The target is the head-tail connector protein: MEKVFWTPKQLRIQARLEPDDDSLDDQLSLYARAAVRSVEHGTKRVLYPPDQPLPDDAPANALQANEDIQLAILMMVAHWFDNPGAVNIGNITSEIPLGYRHLTDPHRWYSV

The starting binder is a 75-residue minibinder: SSSSSMSESEIEELLEELEKEMSRLVREVHRAREKYLEAWDDGDDEDIEEEMEEYLKAWDKLEEALMRIAEVERR

The predicted pose of the binder on its target:
């Protein structure tokens, strides 16, 4: 079962669509899944949805997506939605929203 | 001082204050989003427009705070 970090309405209004406009859901969902993977890579975490407790067998680096992480995901979705060429250029540093790292870096996993 | 006024410790204090403001604005954006979606579900067009504008303003404030943090860090 897929992990759910957002509602479709949240993605739509992030892209400045009306909450009931489902015409771009496939594109928004693709961006949101890519954003989750990007946050996992940058934080070295395995992300879990905010509305469920972590499972008993969650890895040591599990992180329930708090408000910072949820907002970072939405920021990346909006960035790619507004800048489709950013996805094609491949330079990750120039293709992330300003301030994104301030939302994600405090939650980075560091080995003890 | 001839090097633009702020010491390293003053910069660290400013960043700490900006991070606190960023955290407050993050919560404000989430609260405003919930209000906008609730207004949409209630169906009052005037409330929907007002809450949509408040949601967008909350995003603008947060983005401004993030830009200020980035400016301070470049120094």
């Amino acid at each position: 079962m897929e992990k759910v970090f957002w509602t479709p309405k949240q993605l739509r209004i992030q892209a400045r669509l009306e909450p009931d406009d489902d015409s771009l859901d496939d594109q928004l969902s693709l961006y949101a899944r890519a954003a989750v993977r990007s946050v996992e890579h940058g934080t070295k975490r395995v992300l879990y949805p905010p509305d469920q407790p972590l499972p008993d067998d969650a890895p040591a680096n599990a992180l329930q997506a708090n408000e910072d992480i949820q907002l970072a995901i939405l920021m990346m979705v909006a960035h790619w939605f507004d800048n489709p060429g950013a996805v094609n250029i491949g330079n990750i540093t120039s293709e992330i929203p300003l301030g994104y790292r301030h939302l994600t870096d405090p939650h980075r996993w560091y080995s003890v | 001082s001839s090097s633009s006024s702020m010491s390293e410790s003053e910069i660290e204090e400013l960043l700490e204050e900006l991070e606190k403001e960023m955290s407050r604005l993050v919560r404000e954006v989430h609260r405003a989003r919930e209000k906008y979606l609730e207004a949409w579900d209630d169906g009052d067009d005037e409330d929907i427009e007002e809450e949509m504008e408040e949601y967008l303003k909350a995003w603008d404030k947060l983005e401004e705070a993030l830009m200020r943090i980035a400016e301070v860090e470049r120094r």

All structures and binding changes described here are computed predictions, and none has been checked by measurement.

## Design 1: Arg33Phe

Can an aromatic ring replace an arginine in the binder's first helix? With Arg33Phe, predicted affinity decreases sharply. Arg33 lies against target Gln10 and Ile13, a mixed polar and nonpolar patch that may suit its flexible stem and charged tip. The variant has no reliable bound structure, so the ring's contacts are unknown.

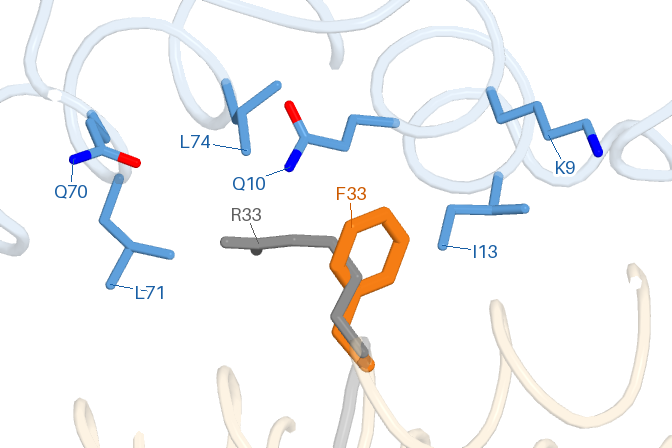
Arg33Phe overlaid on the earlier pose near target Gln10 and Ile13, with the old side chain gray, the new one orange and target residues blue. The close-ups each come from a single predicted structure, whose polar contacts are dashed; some don't hold up in repeat predictions, and the text doesn't count them.

## Design 2: Leu37Phe

What about phenylalanine one turn along? Leu37Phe is computed to be unfavorable relative to the starting binder, which remains the current lead. Leu37 nestles among target Lys9, Ile13 and Pro19. A larger, flatter side chain may fit poorly there, though the new binding geometry is uncertain.

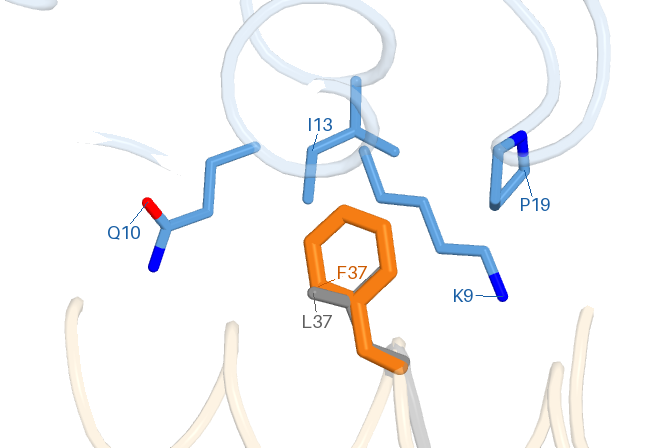
Leu37Phe overlaid on the earlier pose beside target Lys9, Ile13 and Pro19.

## Design 3: Arg27Ala and Arg33Phe

What happens when two first-helix arginines go at once? Arg27Ala with Arg33Phe is predicted to destabilize the complex greatly. The alanine cannot keep Arg27's salt bridge to target Glu67, and no dependable pose emerges. Since Arg33Phe alone is already very costly, this says little about the salt bridge's value.

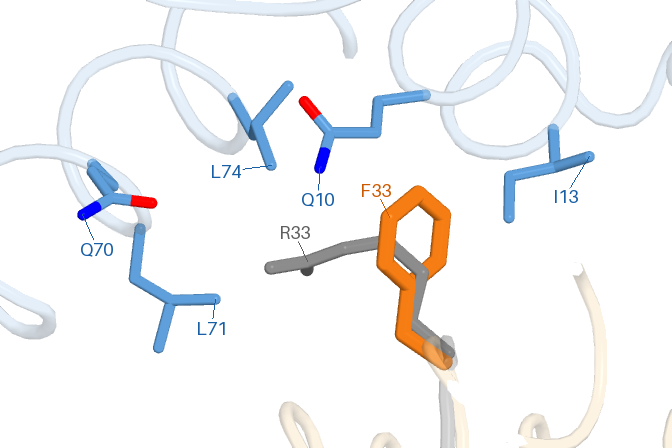
Arg33Phe from the double edit, superimposed on the earlier pose near target Gln10, Ile13 and Leu71.

## Design 4: Tyr36Leu

Can leucine stand in for the first helix's tyrosine? The modelled interaction gets weaker with Tyr36Leu. Tyr36 rests on target Ile13 and Pro19, and aromatic rings often pair well with proline. Leucine cannot be placed reliably, but it probably lacks the broad face this patch prefers.

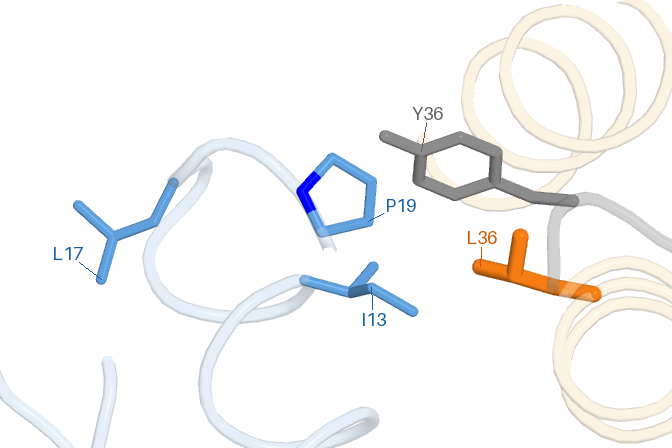
Tyr36Leu beside target Ile13, Leu17 and Pro19.

## Design 5: Tyr36Arg

How does arginine fare at the same position? Tyr36Arg is predicted to be strongly deleterious. It gives up the ring against target Ile13 and Pro19 and introduces a charge beside these nonpolar residues. That could explain why it fares worse than leucine, although its bound arrangement is unresolved.

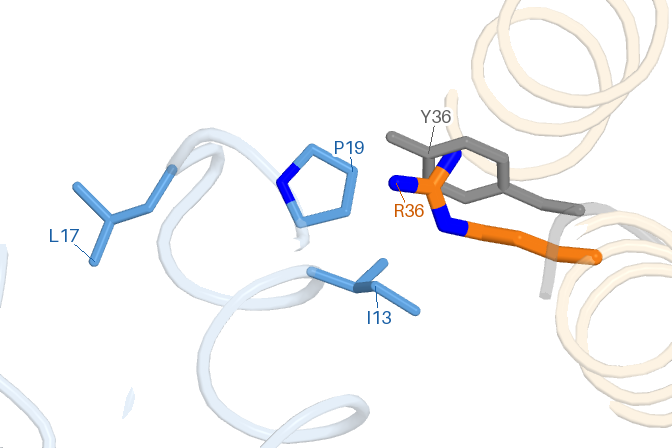
Tyr36Arg with target Ile13, Leu17 and Pro19.

## Design 6: Val26Ala and Leu37Ile

What follows from trimming one first-helix side chain and reshaping another? Predicted affinity decreases for Val26Ala with Leu37Ile. Alanine offers less surface than Val26 presents to target Glu67 and Leu71, while isoleucine moves the branch point beside target Lys9, Ile13 and Pro19. The pose is uncertain, and either edit could be responsible.

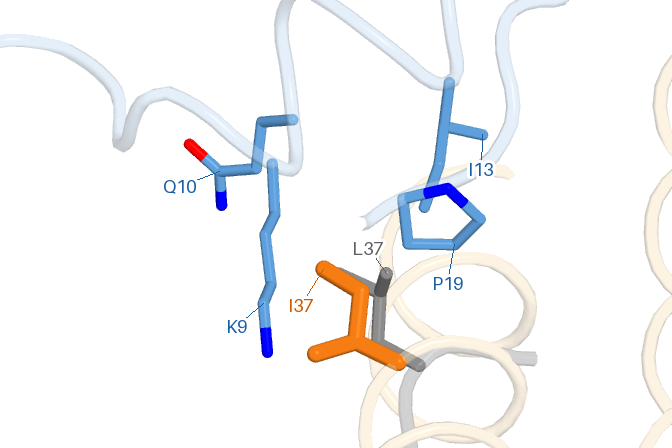
Leu37Ile among target Lys9, Gln10, Ile13 and Pro19.

## Design 7: Ala70Val

Is there room for more bulk near the end of the binder's second helix? Ala70Val is computed to be favorable, and this design becomes the current lead. Ala70 sits against target Leu98, whereas valine only grazes target Leu98, Gly99 and His102.

Elsewhere, binder His30 gains contact with target Gln70, while binder Arg27, Leu62 and Leu66 lose their respective contacts with target Glu67, Leu71 and Met75. The helices may settle a little differently, but these changes do not clearly explain the gain.

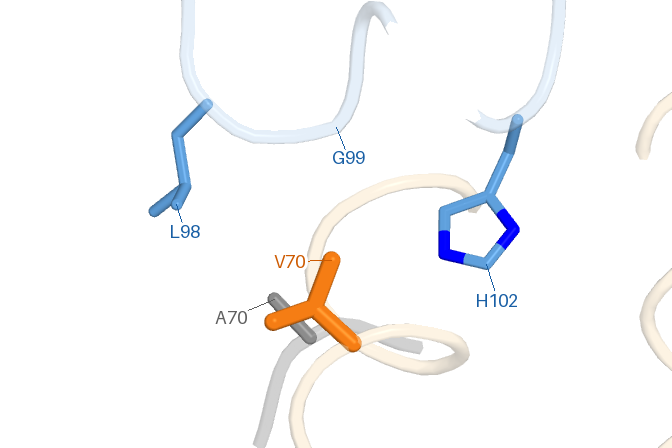
Ala70Val near target Leu98, Gly99 and His102.

## Design 8: Glu63Lys

Does reversing a charge on the second helix matter? Added to the Val70 lead, Glu63Lys makes the modelled interaction weaker. Neither side chain touches the target consistently, so direct contacts offer no explanation. Longer-range electrostatics or an effect within the binder could be involved.

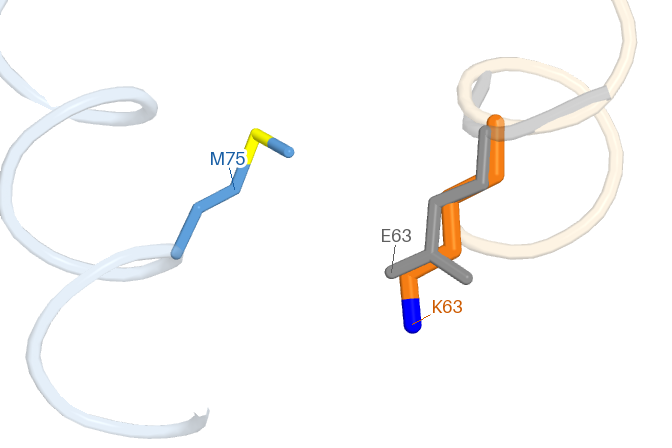
Glu63Lys with target Met75.

## Design 9: Arg33Lys and Glu73Arg

What if one edit preserves a charge and another reverses one? Together, Arg33Lys and Glu73Arg are computed to be highly unfavorable. Lysine changes the reach and tip of the side chain lying on target Gln10 and Ile13. Arginine replaces the second-helix carboxylate that hydrogen bonds to target His102. No trustworthy pose results, and the two effects cannot be separated.

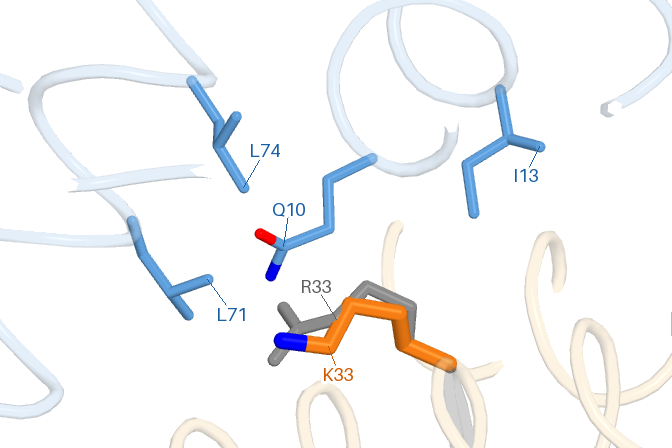
Arg33Lys near target Gln10, Ile13, Leu71 and Leu74.

## Design 10: Val26Ile and Glu73Met

Would more nonpolar surface on both helices help? Predicted affinity decreases steeply with Val26Ile and Glu73Met. Isoleucine may crowd target Glu67 and Leu71, where valine fits, and methionine is a poor substitute in glutamate's hydrogen bond to target His102. Both ideas remain tentative without a settled structure.

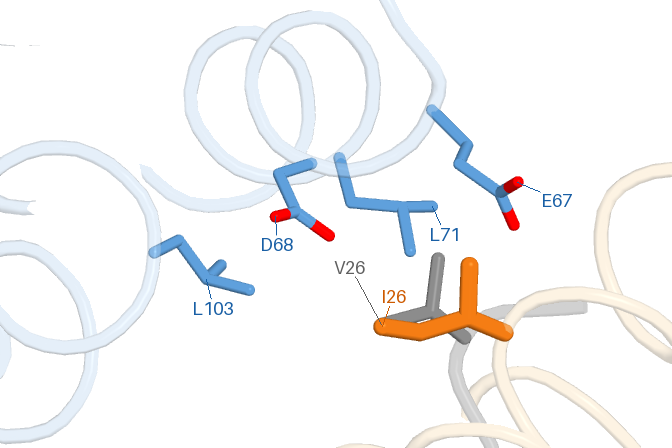
Val26Ile beside target Glu67, Asp68, Leu71 and Leu103.

## Design 11: His30Tyr and Leu37Ile

How does a larger ring combine with a rebranched side chain? His30Tyr with Leu37Ile is predicted to destabilize the complex severely. In the first helix, His30 hydrogen bonds to the backbone of target Glu67 and fits against that residue, Gln70 and Leu71. Tyrosine may be too long to do the same. Its placement is unclear, however, and Leu37Ile could share the cost.

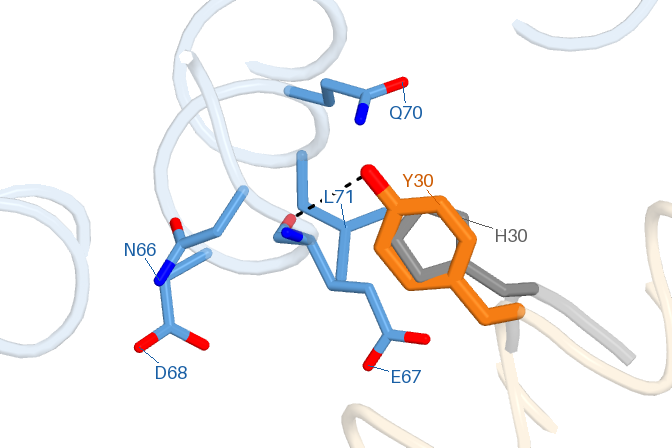
His30Tyr among target Glu67, Gln70 and Leu71.

## Design 12: Val29Ile

What does one extra carbon do in the middle of the first helix? Val29Ile is predicted to be deleterious. Both side chains touch target Leu71, but neighboring binder His30 loses its contact with target Gln70. The extra bulk may nudge the helix away without reaching a new partner.

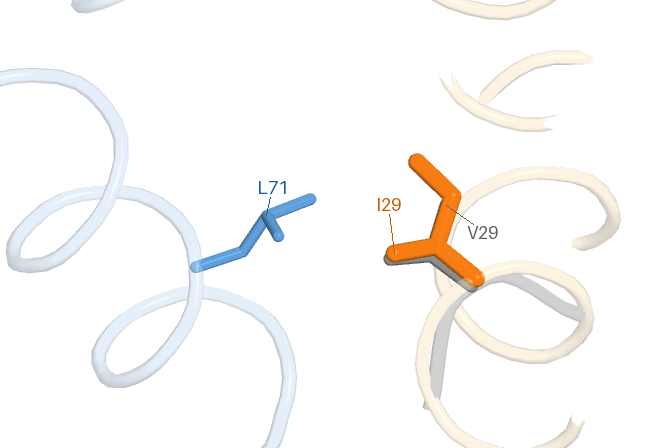
Val29Ile next to target Leu71.

## Design 13: Ile69Met

How does an unbranched side chain compare at binder position 69? Predicted affinity increases with Ile69Met, which joins Val70 in the current lead. Methionine keeps isoleucine's contact with target His102, while Leu66, one turn back on the binder's second helix, regains target Met75 and adds target Leu103. Methionine's flexibility plausibly lets this helix seat more snugly.

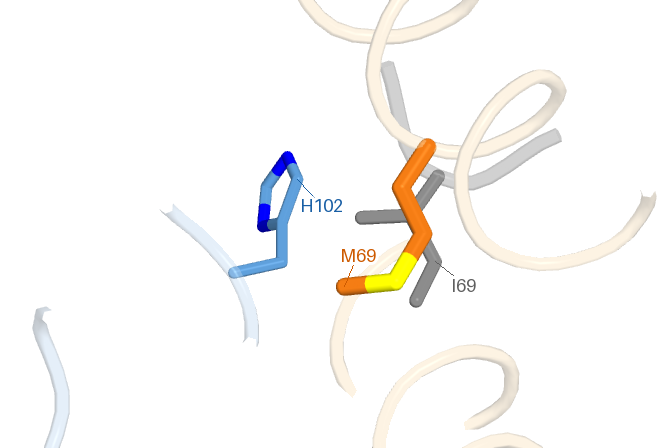
Ile69Met beside target His102.

## Design 14: Leu37Val and Glu63Lys

What comes of pairing a shorter side chain with the earlier charge reversal? The modelled interaction gets much weaker with Leu37Val and Glu63Lys. Valine may fall short of target Lys9, Ile13 and Pro19, all of which leucine reaches, though no firm pose shows this. Glu63Lys is unfavorable alone in an earlier lead, so both edits may contribute.

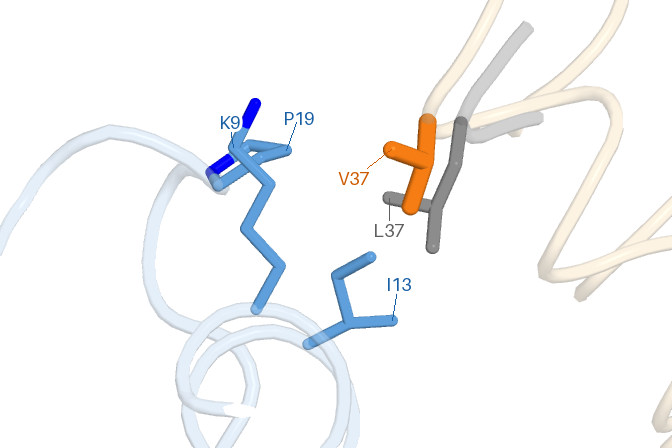
Leu37Val near target Lys9, Ile13 and Pro19.

## Design 15: His30Met

Can methionine take over from the binder's histidine? His30Met is computed to be very unfavorable. Methionine still lies against target Glu67, Gln70 and Leu71, but the hydrogen bond to the Glu67 backbone disappears. Binder Arg33 gains a hydrogen bond to the backbone of target Gln10, and binder Leu37 loses touch with target Lys9. Filling the space seems insufficient, which suggests that histidine's hydrogen bond matters.

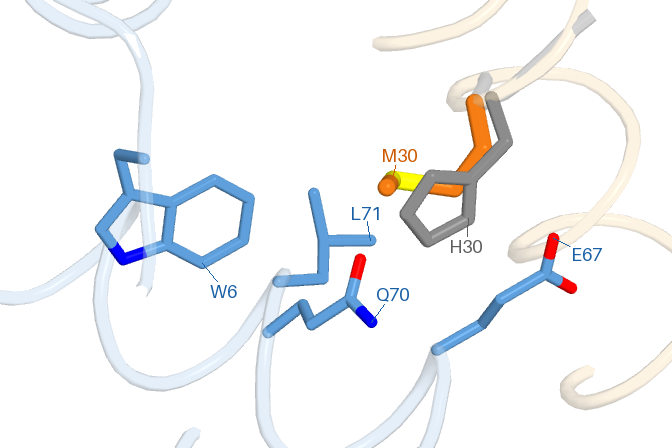
His30Met among target Trp6, Glu67, Gln70 and Leu71.

## Design 16: Glu13Lys and Met22Lys

What do two new lysines on the first helix do? Glu13Lys and Met22Lys are together predicted to stabilize the complex, and both are carried into the current lead.

Met22 leans on target His102 and Leu103. Lys22 instead forms a salt bridge with target Asp68 and a hydrogen bond to the backbone of target His102. Binder position 13 makes no lasting contact before or after. The new polar bonds are a plausible source of the gain, but neither edit is tested alone.

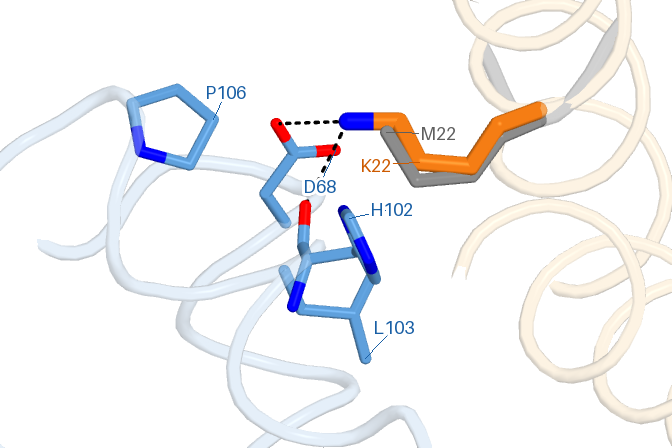
Met22Lys with target Asp68, His102, Leu103 and Pro106.

## Design 17: Leu66Asn

Does a polar side chain suit binder position 66? With Leu66Asn, predicted affinity decreases greatly. Leu66 covers a nonpolar patch formed by target Met75, Gly99 and Leu103. The variant's binding mode is uncertain, but an amide there would probably shed water without finding good hydrogen-bond partners.

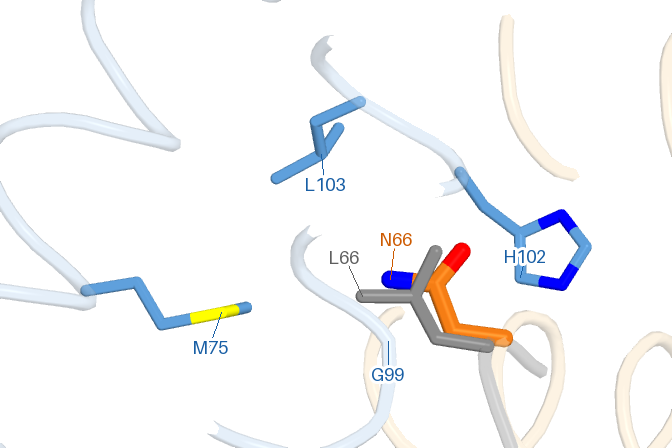
Leu66Asn near target Met75, Gly99 and Leu103.

## Design 18: Arg33Phe and Glu73Asp

How does phenylalanine at binder position 33 fare alongside a shorter acid at 73? Arg33Phe with Glu73Asp is predicted to be highly deleterious. The ring touches target Gln10 and Ile13, as arginine does, but offers no charge or hydrogen-bond donor. Aspartate stays against target His102 while losing glutamate's hydrogen bond. This pair alone cannot show which change matters more.

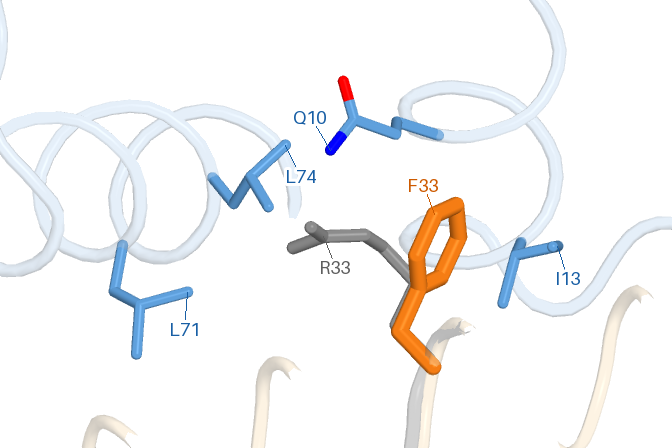
Arg33Phe beside target Gln10, Ile13, Leu71 and Leu74.

## Design 19: Glu73Asp

What does the shorter acid do by itself? Glu73Asp is predicted to be roughly neutral, and the current lead keeps Glu73. Aspartate loses the hydrogen bond to target His102 and only brushes that residue, so the bond appears dispensable, at least while the negative charge remains. This points to Arg33Phe as the main cost in the previous design.

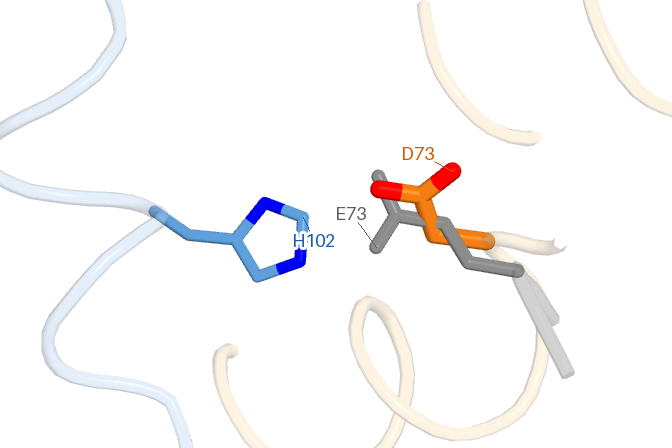
Glu73Asp next to target His102.

## What this target wants from a binder

The best binder overall is design 16, carrying Glu13Lys, Met22Lys, Ile69Met and Ala70Val. Its predicted affinity is far higher than the starting binder's, and its interface is modelled with confidence.

Its sequence is: SSSSSMSESEIEKLLEELEKEKSRLVREVHRAREKYLEAWDDGDDEDIEEEMEEYLKAWDKLEEALMRMVEVERR

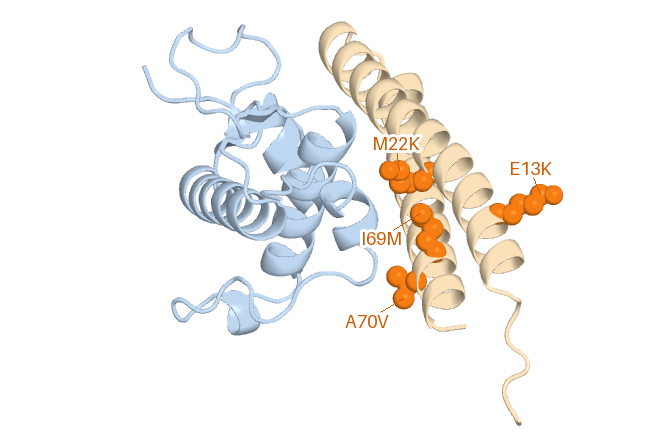
The final complex, with the target pale blue, the binder pale orange and the side chains that differ from the start as orange spheres.

Along the middle of the binder's first helix, the predictions favor the original residues: compact valines at 26 and 29 against target Leu71, His30 bonded to the backbone of target Glu67, and Arg33, Tyr36 and Leu37 around target Ile13. At binder position 22, they favor a lysine reaching target Asp68, at least when accompanied by binder Lys13.

On the second helix, they favor nonpolar Leu66 over target Met75 and Leu103, flexible Met69 against target His102, and valine at 70. Either acid is tolerated at 73. Binder Trp40, Asp41, Tyr55, Trp59 and Met67 also contact the target, but their importance is untested.

The predictions argue against phenylalanine at binder positions 33 or 37, leucine or arginine at 36, isoleucine at 29, methionine at 30, lysine at 63 and asparagine at 66. Every design that replaces Leu37 loses predicted affinity, although its closest substitutes appear only in paired edits. Overall, the modelled interface favors closely matched shapes and well-placed polar groups, and touching the same target residues is no guarantee of keeping the same predicted affinity.